# Mutations at an antibody interface with lysyl-tRNA ligase

The binder, an antibody Fv, covered a helical surface and adjoining loops on lysyl-tRNA ligase from Halobacteria, where aromatic side chains lie among charged ones. All structures and outcomes described here were computed, and none was measured.

Target, possibly a single domain of the enzyme: MTDLPDAEFDDDTGRALDELADVVEAGHGGEAIQSEIFETAREHDLDPGDLFTAGYRLFFDTDQGPKLGPFLAELDREFVVRRLRREG

Starting design: VH: EVQLQESGPGLVKPSETLSLTCTVSGDSFNYFDRNWIRQPPGRALEWMGYIDDDGETSYSLSLRSRITISRDTSKNQYSLRLSSVTAADTAMYYCALDHSDISKLYYWGQGTTVTVSS VL: DIVLTQSPSSLSASVGDRVTITCRASESLKRYSIDFLHWFQQKPGKAPKLLIYLADYLKSGVPSRFSGSGSGTDFTLTISSLQPEDFATYYCQQRVSDSYTFGQGTKLEIK

Predicted structure:
């Protein structure tokens, strides 16, 4: 059972998370995911660190954590995609 | 909030080993590169090396043969040892934490002066 | 090690002036389409403070008169209208390699 996410995200962060979900759904490796976090943040005029922080809140319920790309690549892909899309 | 404090002897004799410790506040010790950076009087900042969360180290090429950085996670501390010091190693020594993924997270200690003199 | 060369090494300016400081890297600082170049301000007797990270992101609490620009090997720190508290030494630092070198510094003094 997943309890409530700890944070709400503004529209720009939400769109960036949705785009990142699409990258993960396509089956990329950990370094590719890491690269996409930086690139997606840039495309949405976000500080890359804020997009990393959003990921940490979704997967660890914290403001900091390990290198996110490699970590996400080791998890179940469908689970990661659902979390990034904030679907449960 | 993250706070860093350098400690150690302020005077070291030539040819001996300089030894400093950085104490980091609480739960902030994880997920950072733990750096030592020095600054000779009136001179530029010089990055010396770091130890990361996995205990892996990286050292500047010029200091590699003389430097060791280690950590003690039970005490929230990490340390610098610089062997075979000369007067050229006289400097202000800083510890610093930086996070590779969240680049805005970058913290410095206040610095401690080490003088190499007989 | 990647060498960072700042220009000028020192600079005199008046309050209200626009100031430009450059940092040139011996090799590209770009990874993941991001330039891993930071700018720090240091006042005498104090630890450096982060101003700009990743070439052009302004640290929270830093006045908007500070900005960073550039890409690859050539980077610029700009102060659009100098204030008395801006007289300090400025350093660039790279974090592309596992050796986090600094530039030699630019000392900004009152004219």
């Amino acid at each position: 059972m997943t309890d409530l996410p700890d944070a709400e995200f503004d529209d720009d962060t939400g769109r960036a998370l949705d785009e990142l979900a699409d990258v993960v759904e396509a089956g990329h490796g950990g370094e590719a995911i890491q690269s996409e976090i930086f690139e997606t943040a840039r495309e949405h005029d976000l500080d890359p660190g804020d997009l990393f922080t959003a990921g940490y809140r979704l997967f660890f319920d914290t403001d900091q954590g390990p290198k996110l790309g490699p970590f996400l690549a080791e998890l179940d892909r469908e689970f990661v995609v659902r979390r990034l899309r904030r679907e449960g | 909030e993250v706070q860093l404090q350098e400690s150690g002897p302020g005077l070291v004799k030539p040819s001996e080993t300089l030894s400093l410790t950085c104490t980091v506040s609480g739960d902030s010790f994880n997920y950072f590169d733990r750096n030592w950076i020095r600054q000779p009087p009136g001179r530029a900042l010089e990055w010396m090396g770091y130890i990361d969360d996995d205990g892996e180290t990286s050292y500047s090429l010029s200091l590699r043969s003389r430097i060791t950085i280690s950590r003690d996670t039970s005490k929230n501390q990490y340390s610098l040892r610089l062997s075979s010091v000369t007067a050229a190693d006289t400097a202000m020594y800083y510890c610093a934490l930086d996070h590779s993924d969240i680049s805005k997270l970058y913290y410095w200690g206040q610095g401690t002066t080490v003088t190499v003199s007989s | 090690d990647i060498v960072l060369t700042q220009s000028p090494s020192s600079l005199s300016a008046s309050v209200g002036d626009r100031v430009t400081i450059t940092c040139r890297a011996s090799e590209s600082l770009k990874r993941y389409s991001i330039d891993f170049l930071h700018w720090f301000q240091q006042k005498p007797g104090k630890a450096p403070k982060l101003l700009i990270y990743l070439a052009d992101y302004l640290k929270s609490g830093v006045p908007s008169r500070f900005s960073g620009s550039g890409s690859g090997t050539d980077f610029t720190l700009t102060i659009s209208s100098l204030q008395p508290e801006d007289f300090a030494t400025y350093y660039c630092q790279q974090r592309v390699s596992d050796s986090y070198t600094f530039g030699q510094g630019t000392k900004l003094e009152i004219k």

Binder residues are labelled heavy or light and numbered sequentially along each chain; unlabelled residues belong to the target. Each design was made from, and compared with, the best design so far.

## Heavy F32P and light Y32R

Predicted binding was greatly reduced, and the binder could not be placed reliably. Heavy F32 had rested against Q64, while light Y32 had hydrogen-bonded to E31 and covered Q34, S35 and F38. Losing either ring may have been costly.

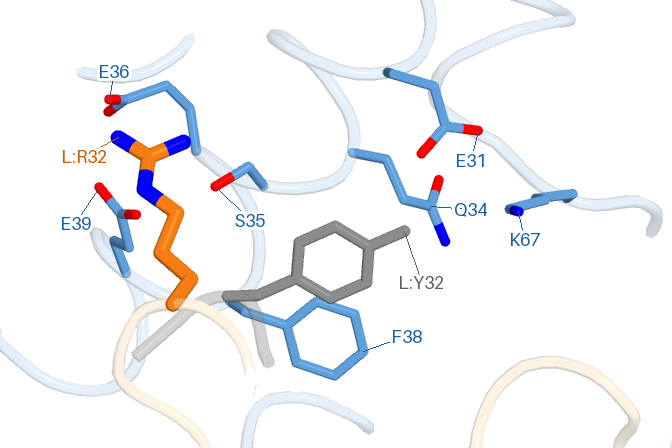
Light Y32R, overlaid on the earlier pose near E31 and F38, with the old side chain gray, the new orange and target residues blue. The close-ups each come from a single predicted structure, whose polar contacts are dashed; the description keeps to bonds found in a majority of the models.

## Light S33G/Y57M

This pair left predicted binding essentially unchanged. Glycine in CDR-L1 gave up contact with E39. Methionine in CDR-L2 lost the tyrosine's hydrogen bonds to R42 and the L46 backbone but still lay against D47 and P48, suggesting that those bonds were dispensable.

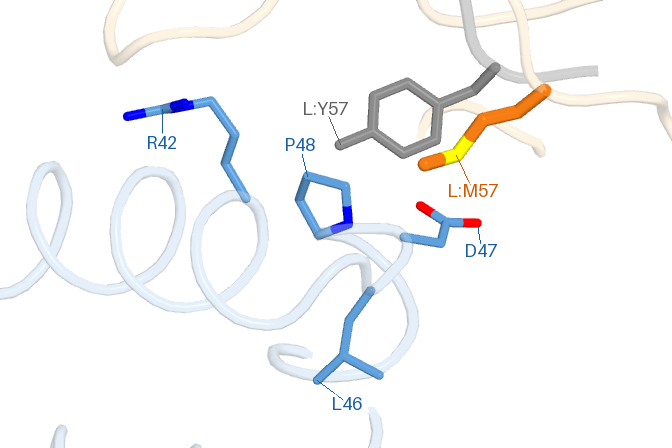
Light Y57M beside R42, L46, D47 and P48.

## Heavy Y31S/K104A and light Y32F

Predicted binding fell sharply, leaving no dependable pose. The mutations removed the heavy Y31 ring from G65 and P66, the heavy K104 salt bridge to D50, and the light Y32 hydroxyl that bonded to E31. Their costs could not be separated.

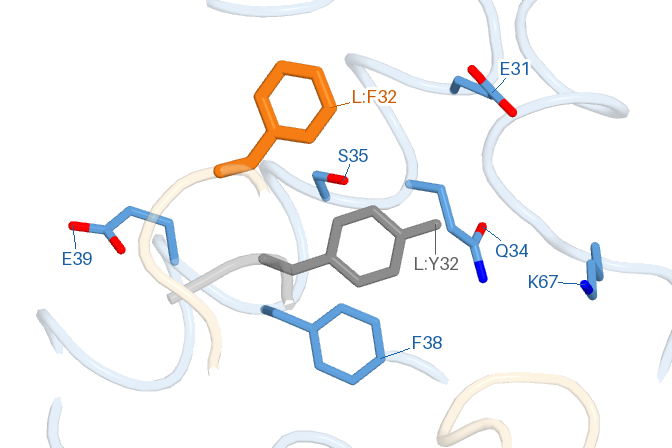
Light Y32F near E31, Q34 and F38.

## Heavy S100E and light I34A

Predicted binding improved, and both mutations were carried forward. The smaller light A34 kept contact with F38 but released R42, while light Y32 gained a hydrogen bond to K67. Heavy E100, in CDR-H3, made no persistent contact, and light R31 approached the like-charged K67, so the contacts explained the gain only partly.

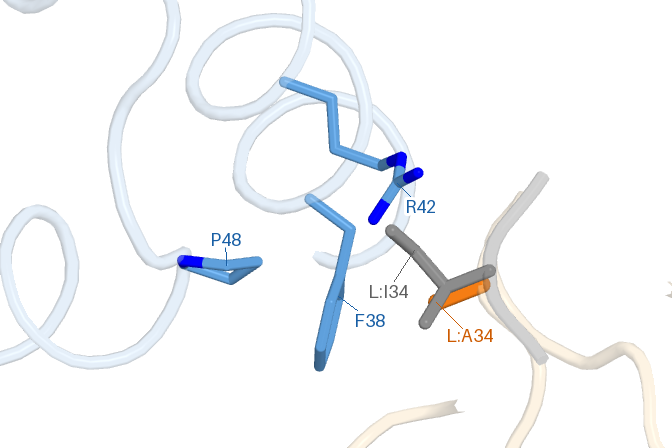
Light I34A beside F38, R42 and P48.

## Heavy D101N and light Y57V

These mutations reduced predicted binding. Heavy N101 kept F52 and Y56 but exchanged its hydrogen bond to Q34 for bonds to the G65 and P66 backbone. Light V57 reached only D47, having lost R42, L46 and P48; valine was perhaps too short to span this patch.

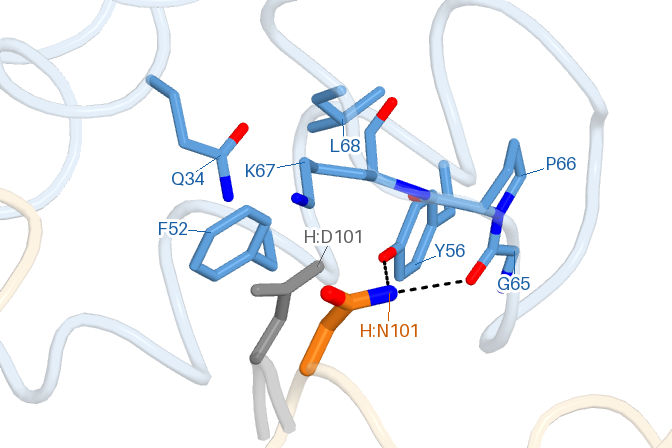
Heavy D101N among Q34, F52, Y56, G65 and P66.

## Heavy Y31L and light L54G/Y57F

Predicted binding was again reduced. Heavy L31 retained P66 but lost Q64 and G65, and light G54 no longer reached P48. Light F57 preserved the ring's contacts without its hydrogen bonds, so the lost packing at the other positions seemed the likelier cause.

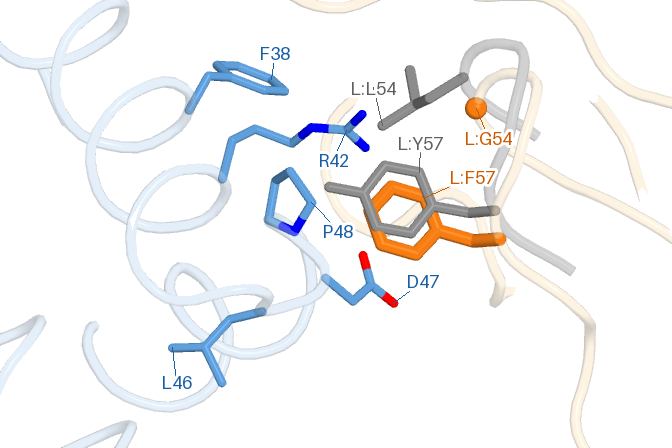
Light L54G/Y57F near F38, R42, D47 and P48.

## Heavy Y31E/F32Y and light D56L/Y57K

Predicted binding dropped steeply, and the pose became uncertain. Both CDR-H1 rings beside Q64 were altered, one to an acid. In CDR-L2, the light D56 salt bridge to R42 was removed and a lysine introduced nearby, plausibly turning attraction into repulsion.

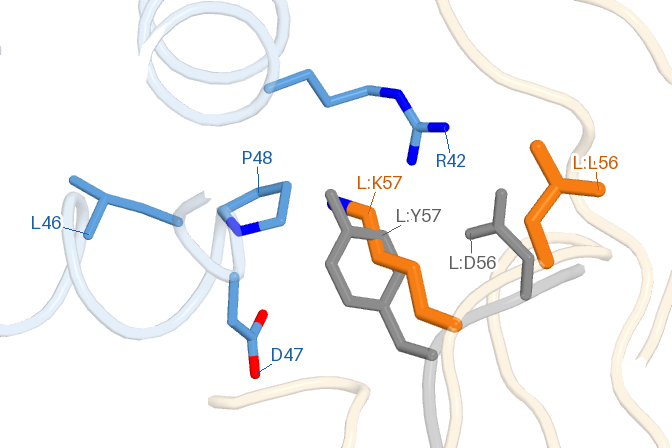
Light D56L/Y57K, overlaid on the earlier pose near R42 and D47.

## Heavy Y31L/D101N/I102N

The combination reduced predicted binding. Heavy L31 held only Q64, heavy N101 lost the bond to Q34, and the polar heavy N102 touched G49 without covering Y56 as isoleucine had. A new salt bridge from heavy K104 to D47 apparently did not compensate.

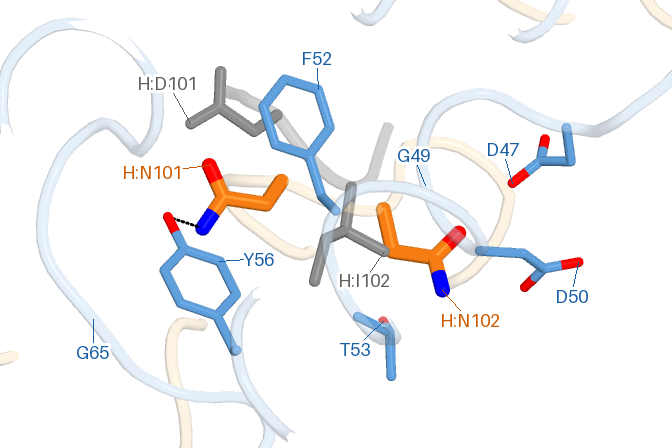
Heavy D101N/I102N near G49, F52 and Y56.

## Heavy F29M/D53Y/I102L/Y106M

Predicted binding improved, and this became the best design so far. Heavy L102 kept G49 and Y56 while also reaching Q64, and heavy Y53, in CDR-H2, met P66. Heavy M29 only grazed Q64, and heavy M106 made no lasting contact.

The backbone of heavy S28, N30 and Y31 now hydrogen-bonded to Q64. A closer fit around this glutamine may have outweighed the accompanying loss of the light Y57 hydrogen bonds, although no single mutation could be credited.

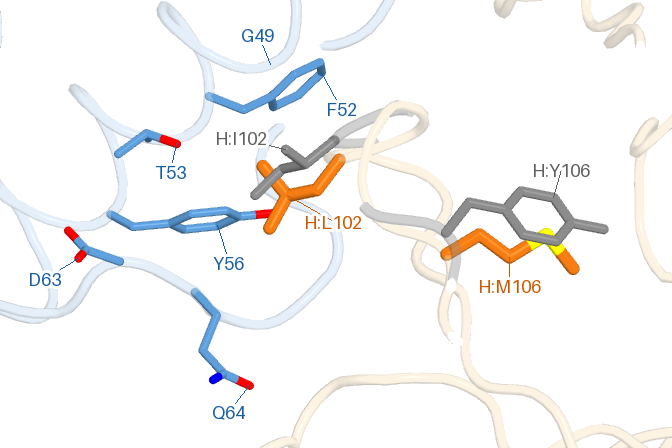
Heavy I102L/Y106M with G49, Y56 and Q64.

## Heavy Y31N and light Y32L/L54W

A large reduction in predicted binding followed, with no trustworthy pose. Rings were removed from the Q64–P66 loop and the E31–F38 helix, while tryptophan may have crowded the space that light L54 had filled against F38 and P48.

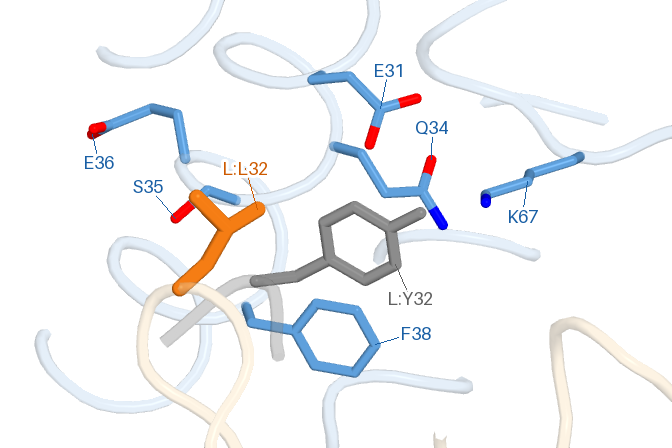
Light Y32L, overlaid on the earlier pose near E31, Q34 and F38.

## Heavy Y31F/D98N and light D56S

Predicted binding was about the same. Heavy F31 stayed on G65 and P66 but lost Q64, and heavy position 98 made no stable contact before or after. Light S56 gave up the salt bridge to R42, which therefore appeared inessential, though new packing of heavy H99 against Y56 may have offset it.

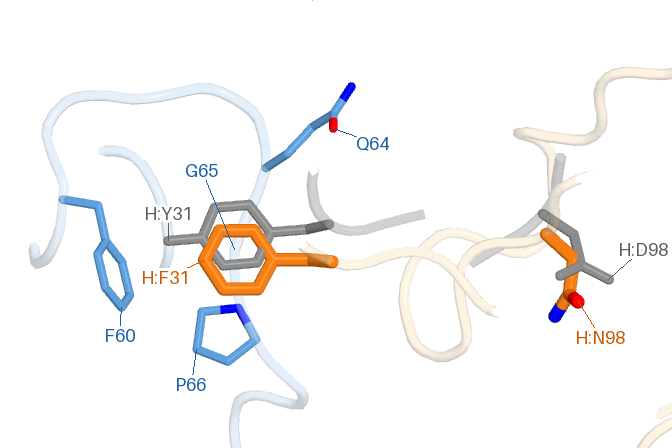
Heavy Y31F/D98N near Q64, G65 and P66.

## Heavy Y31Q/F32I/H99T

Predicted binding was strongly reduced, and the binder shifted. Heavy Q31 made backbone bonds to D63 and G65 but left P66, heavy I32 moved from Q64 to K67, and heavy T99 lost the histidine's bond to the G65 backbone. Heavy S28 and N30 also released Q64, suggesting that the replaced side chains had held the loops in register.

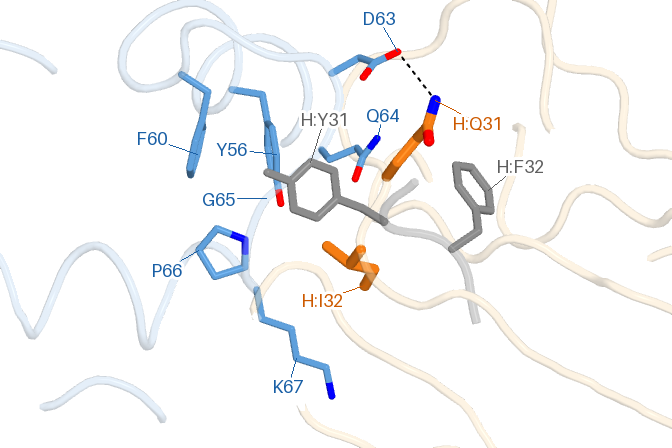
Heavy Y31Q/F32I beside the loop from D63 to K67.

## Heavy Y31F and light Y53H/Y100S

These mutations improved predicted binding and were retained. Heavy F31 preserved the tyrosine's contacts along Q64–P66, indicating that the hydroxyl was unnecessary. Light H53, a framework residue, kept the hydrogen bond to D47 with less packing, and light position 100 stayed out of steady contact. The contacts did not account for the gain.

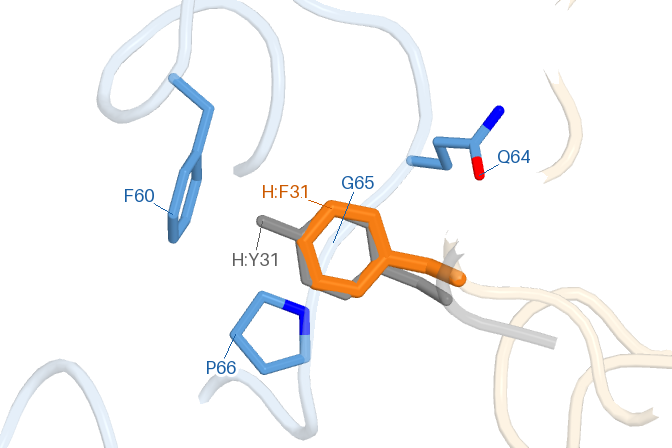
Heavy Y31F against Q64, G65 and P66.

## Heavy M29K/F31W/L102K and light S33G

Predicted binding was much reduced. Heavy K102 traded leucine's packing against G49, Y56 and Q64 for hydrogen bonds to T53 and the D63 backbone, probably a poor exchange beside an aromatic ring. Heavy W31 still covered its loop, but heavy K29 lost touch, and the CDR-H1 backbone bonds to Q64 disappeared. So did the D50 salt bridge and the light S33 bond to E39.

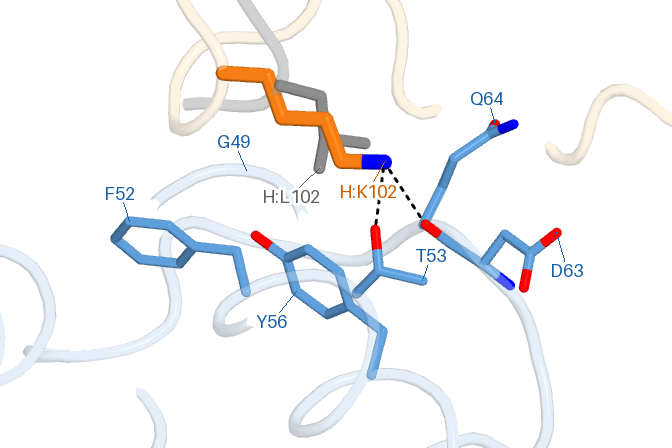
Heavy L102K among G49, T53, Y56 and D63.

## Heavy M29N/K104Y and light Y32H/L54M

Here predicted binding was reduced. Light H32 kept the tyrosine's packing and hydrogen-bonded to E31 and S35, but light M54 lost P48, and the uncharged heavy Y104 engaged neither D47 nor D50. Heavy N29 touched Q64, yet the neighbouring backbone bonds to it were lost. These losses probably outweighed the gains.

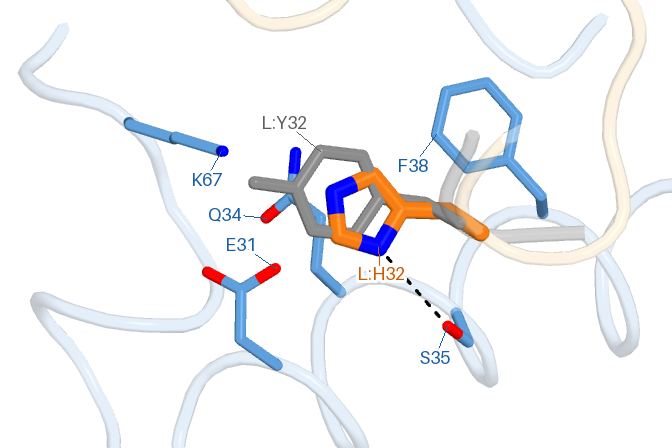
Light Y32H beside E31, Q34, S35 and F38.

## Heavy F31L and light Y57A

Predicted binding was reduced by this pair. Heavy L31 kept Q64 and G65 but lost P66, while light A57 left R42 and P48 and scarcely reached D47. Both changes uncovered a proline, whose ring often stacks well against aromatic side chains.

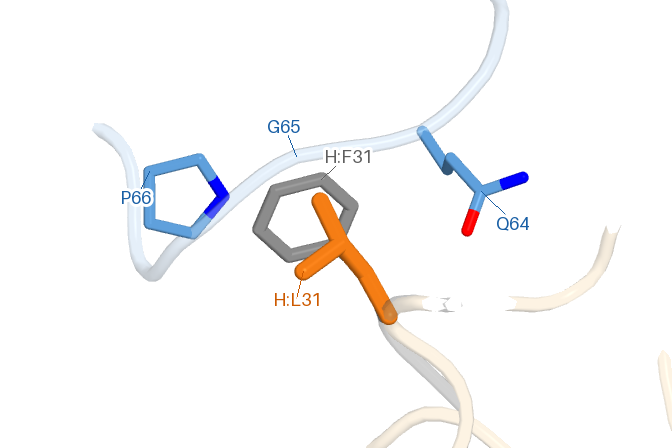
Heavy F31L beside Q64, G65 and P66.

## Heavy F31Y/Y53N and light A34F

The result was a large reduction in predicted binding. Heavy Y31 still covered Q64–P66, and heavy N53 lost only a faint contact with P66. Light F34 added R42 and P48 to its contact with F38, but CDR-H1 lost its backbone bonds to Q64. Since tyrosine had been tolerated at heavy 31, the added bulk at light 34 or the loss of heavy Y53 may have disturbed the fit.

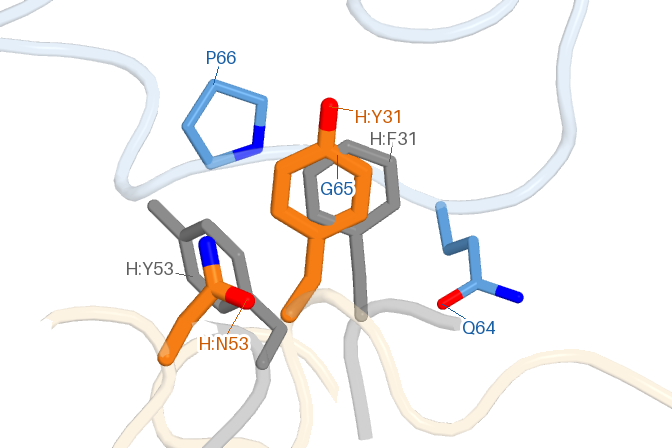
Heavy F31Y/Y53N near Q64, G65 and P66.

## Heavy L102V/K104P

Shortening these CDR-H3 side chains reduced predicted binding. Heavy V102 retained Y56 but reached neither G49 nor Q64, and heavy P104 lost the lysine's contact with D47 and salt bridge to D50. Proline may also have constrained the loop, where heavy E100 lost its salt bridge to K67.

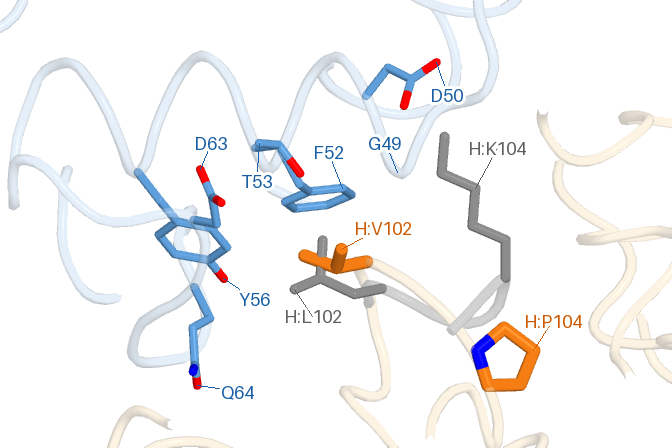
Heavy L102V/K104P near G49, D50, Y56 and Q64.

## The final design and the preferences of the target

The best design overall arose from heavy Y31F and light Y53H/Y100S, and also carried heavy F29M/D53Y/S100E/I102L/Y106M and light I34A. Its predicted binding was greatly improved over the start, and its interface was modelled with confidence.

Final design: VH: EVQLQESGPGLVKPSETLSLTCTVSGDSMNFFDRNWIRQPPGRALEWMGYIDYDGETSYSLSLRSRITISRDTSKNQYSLRLSSVTAADTAMYYCALDHEDLSKLMYWGQGTTVTVSS VL: DIVLTQSPSSLSASVGDRVTITCRASESLKRYSADFLHWFQQKPGKAPKLLIHLADYLKSGVPSRFSGSGSGTDFTLTISSLQPEDFATYYCQQRVSDSSTFGQGTKLEIK

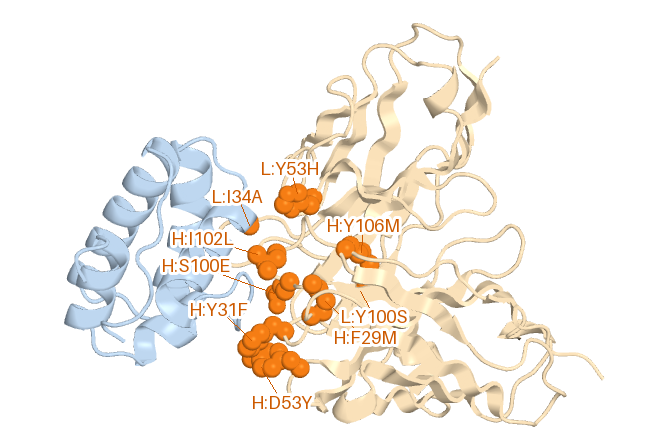
The final complex, with the target pale blue, the binder pale orange and side chains that differ from the start as orange spheres.

Because mutations were always combined, preferences at single positions remain inferences. Along Q64–P66, the predictions favored phenylalanine or tyrosine at heavy 31, phenylalanine at heavy 32, and a CDR-H1 backbone able to hydrogen-bond to Q64. In CDR-H3 they favored histidine at heavy 99 for the G65 backbone, glutamate at heavy 100 near K67, aspartate at heavy 101 for Q34, leucine at heavy 102 against Y56, and lysine at heavy 104 for D50.

Around F38 and P48, they favored tyrosine at light 32, a small residue at light 34, leucine at light 54, and tyrosine or methionine at light 57, with histidine at light 53 bonding to D47. The polar contacts to R42 appeared more expendable. The changes to avoid, by these predictions, were removing the CDR-H1 rings, placing polar or charged residues at heavy 102, losing the charge at heavy 104, and shortening the side chains that covered P48.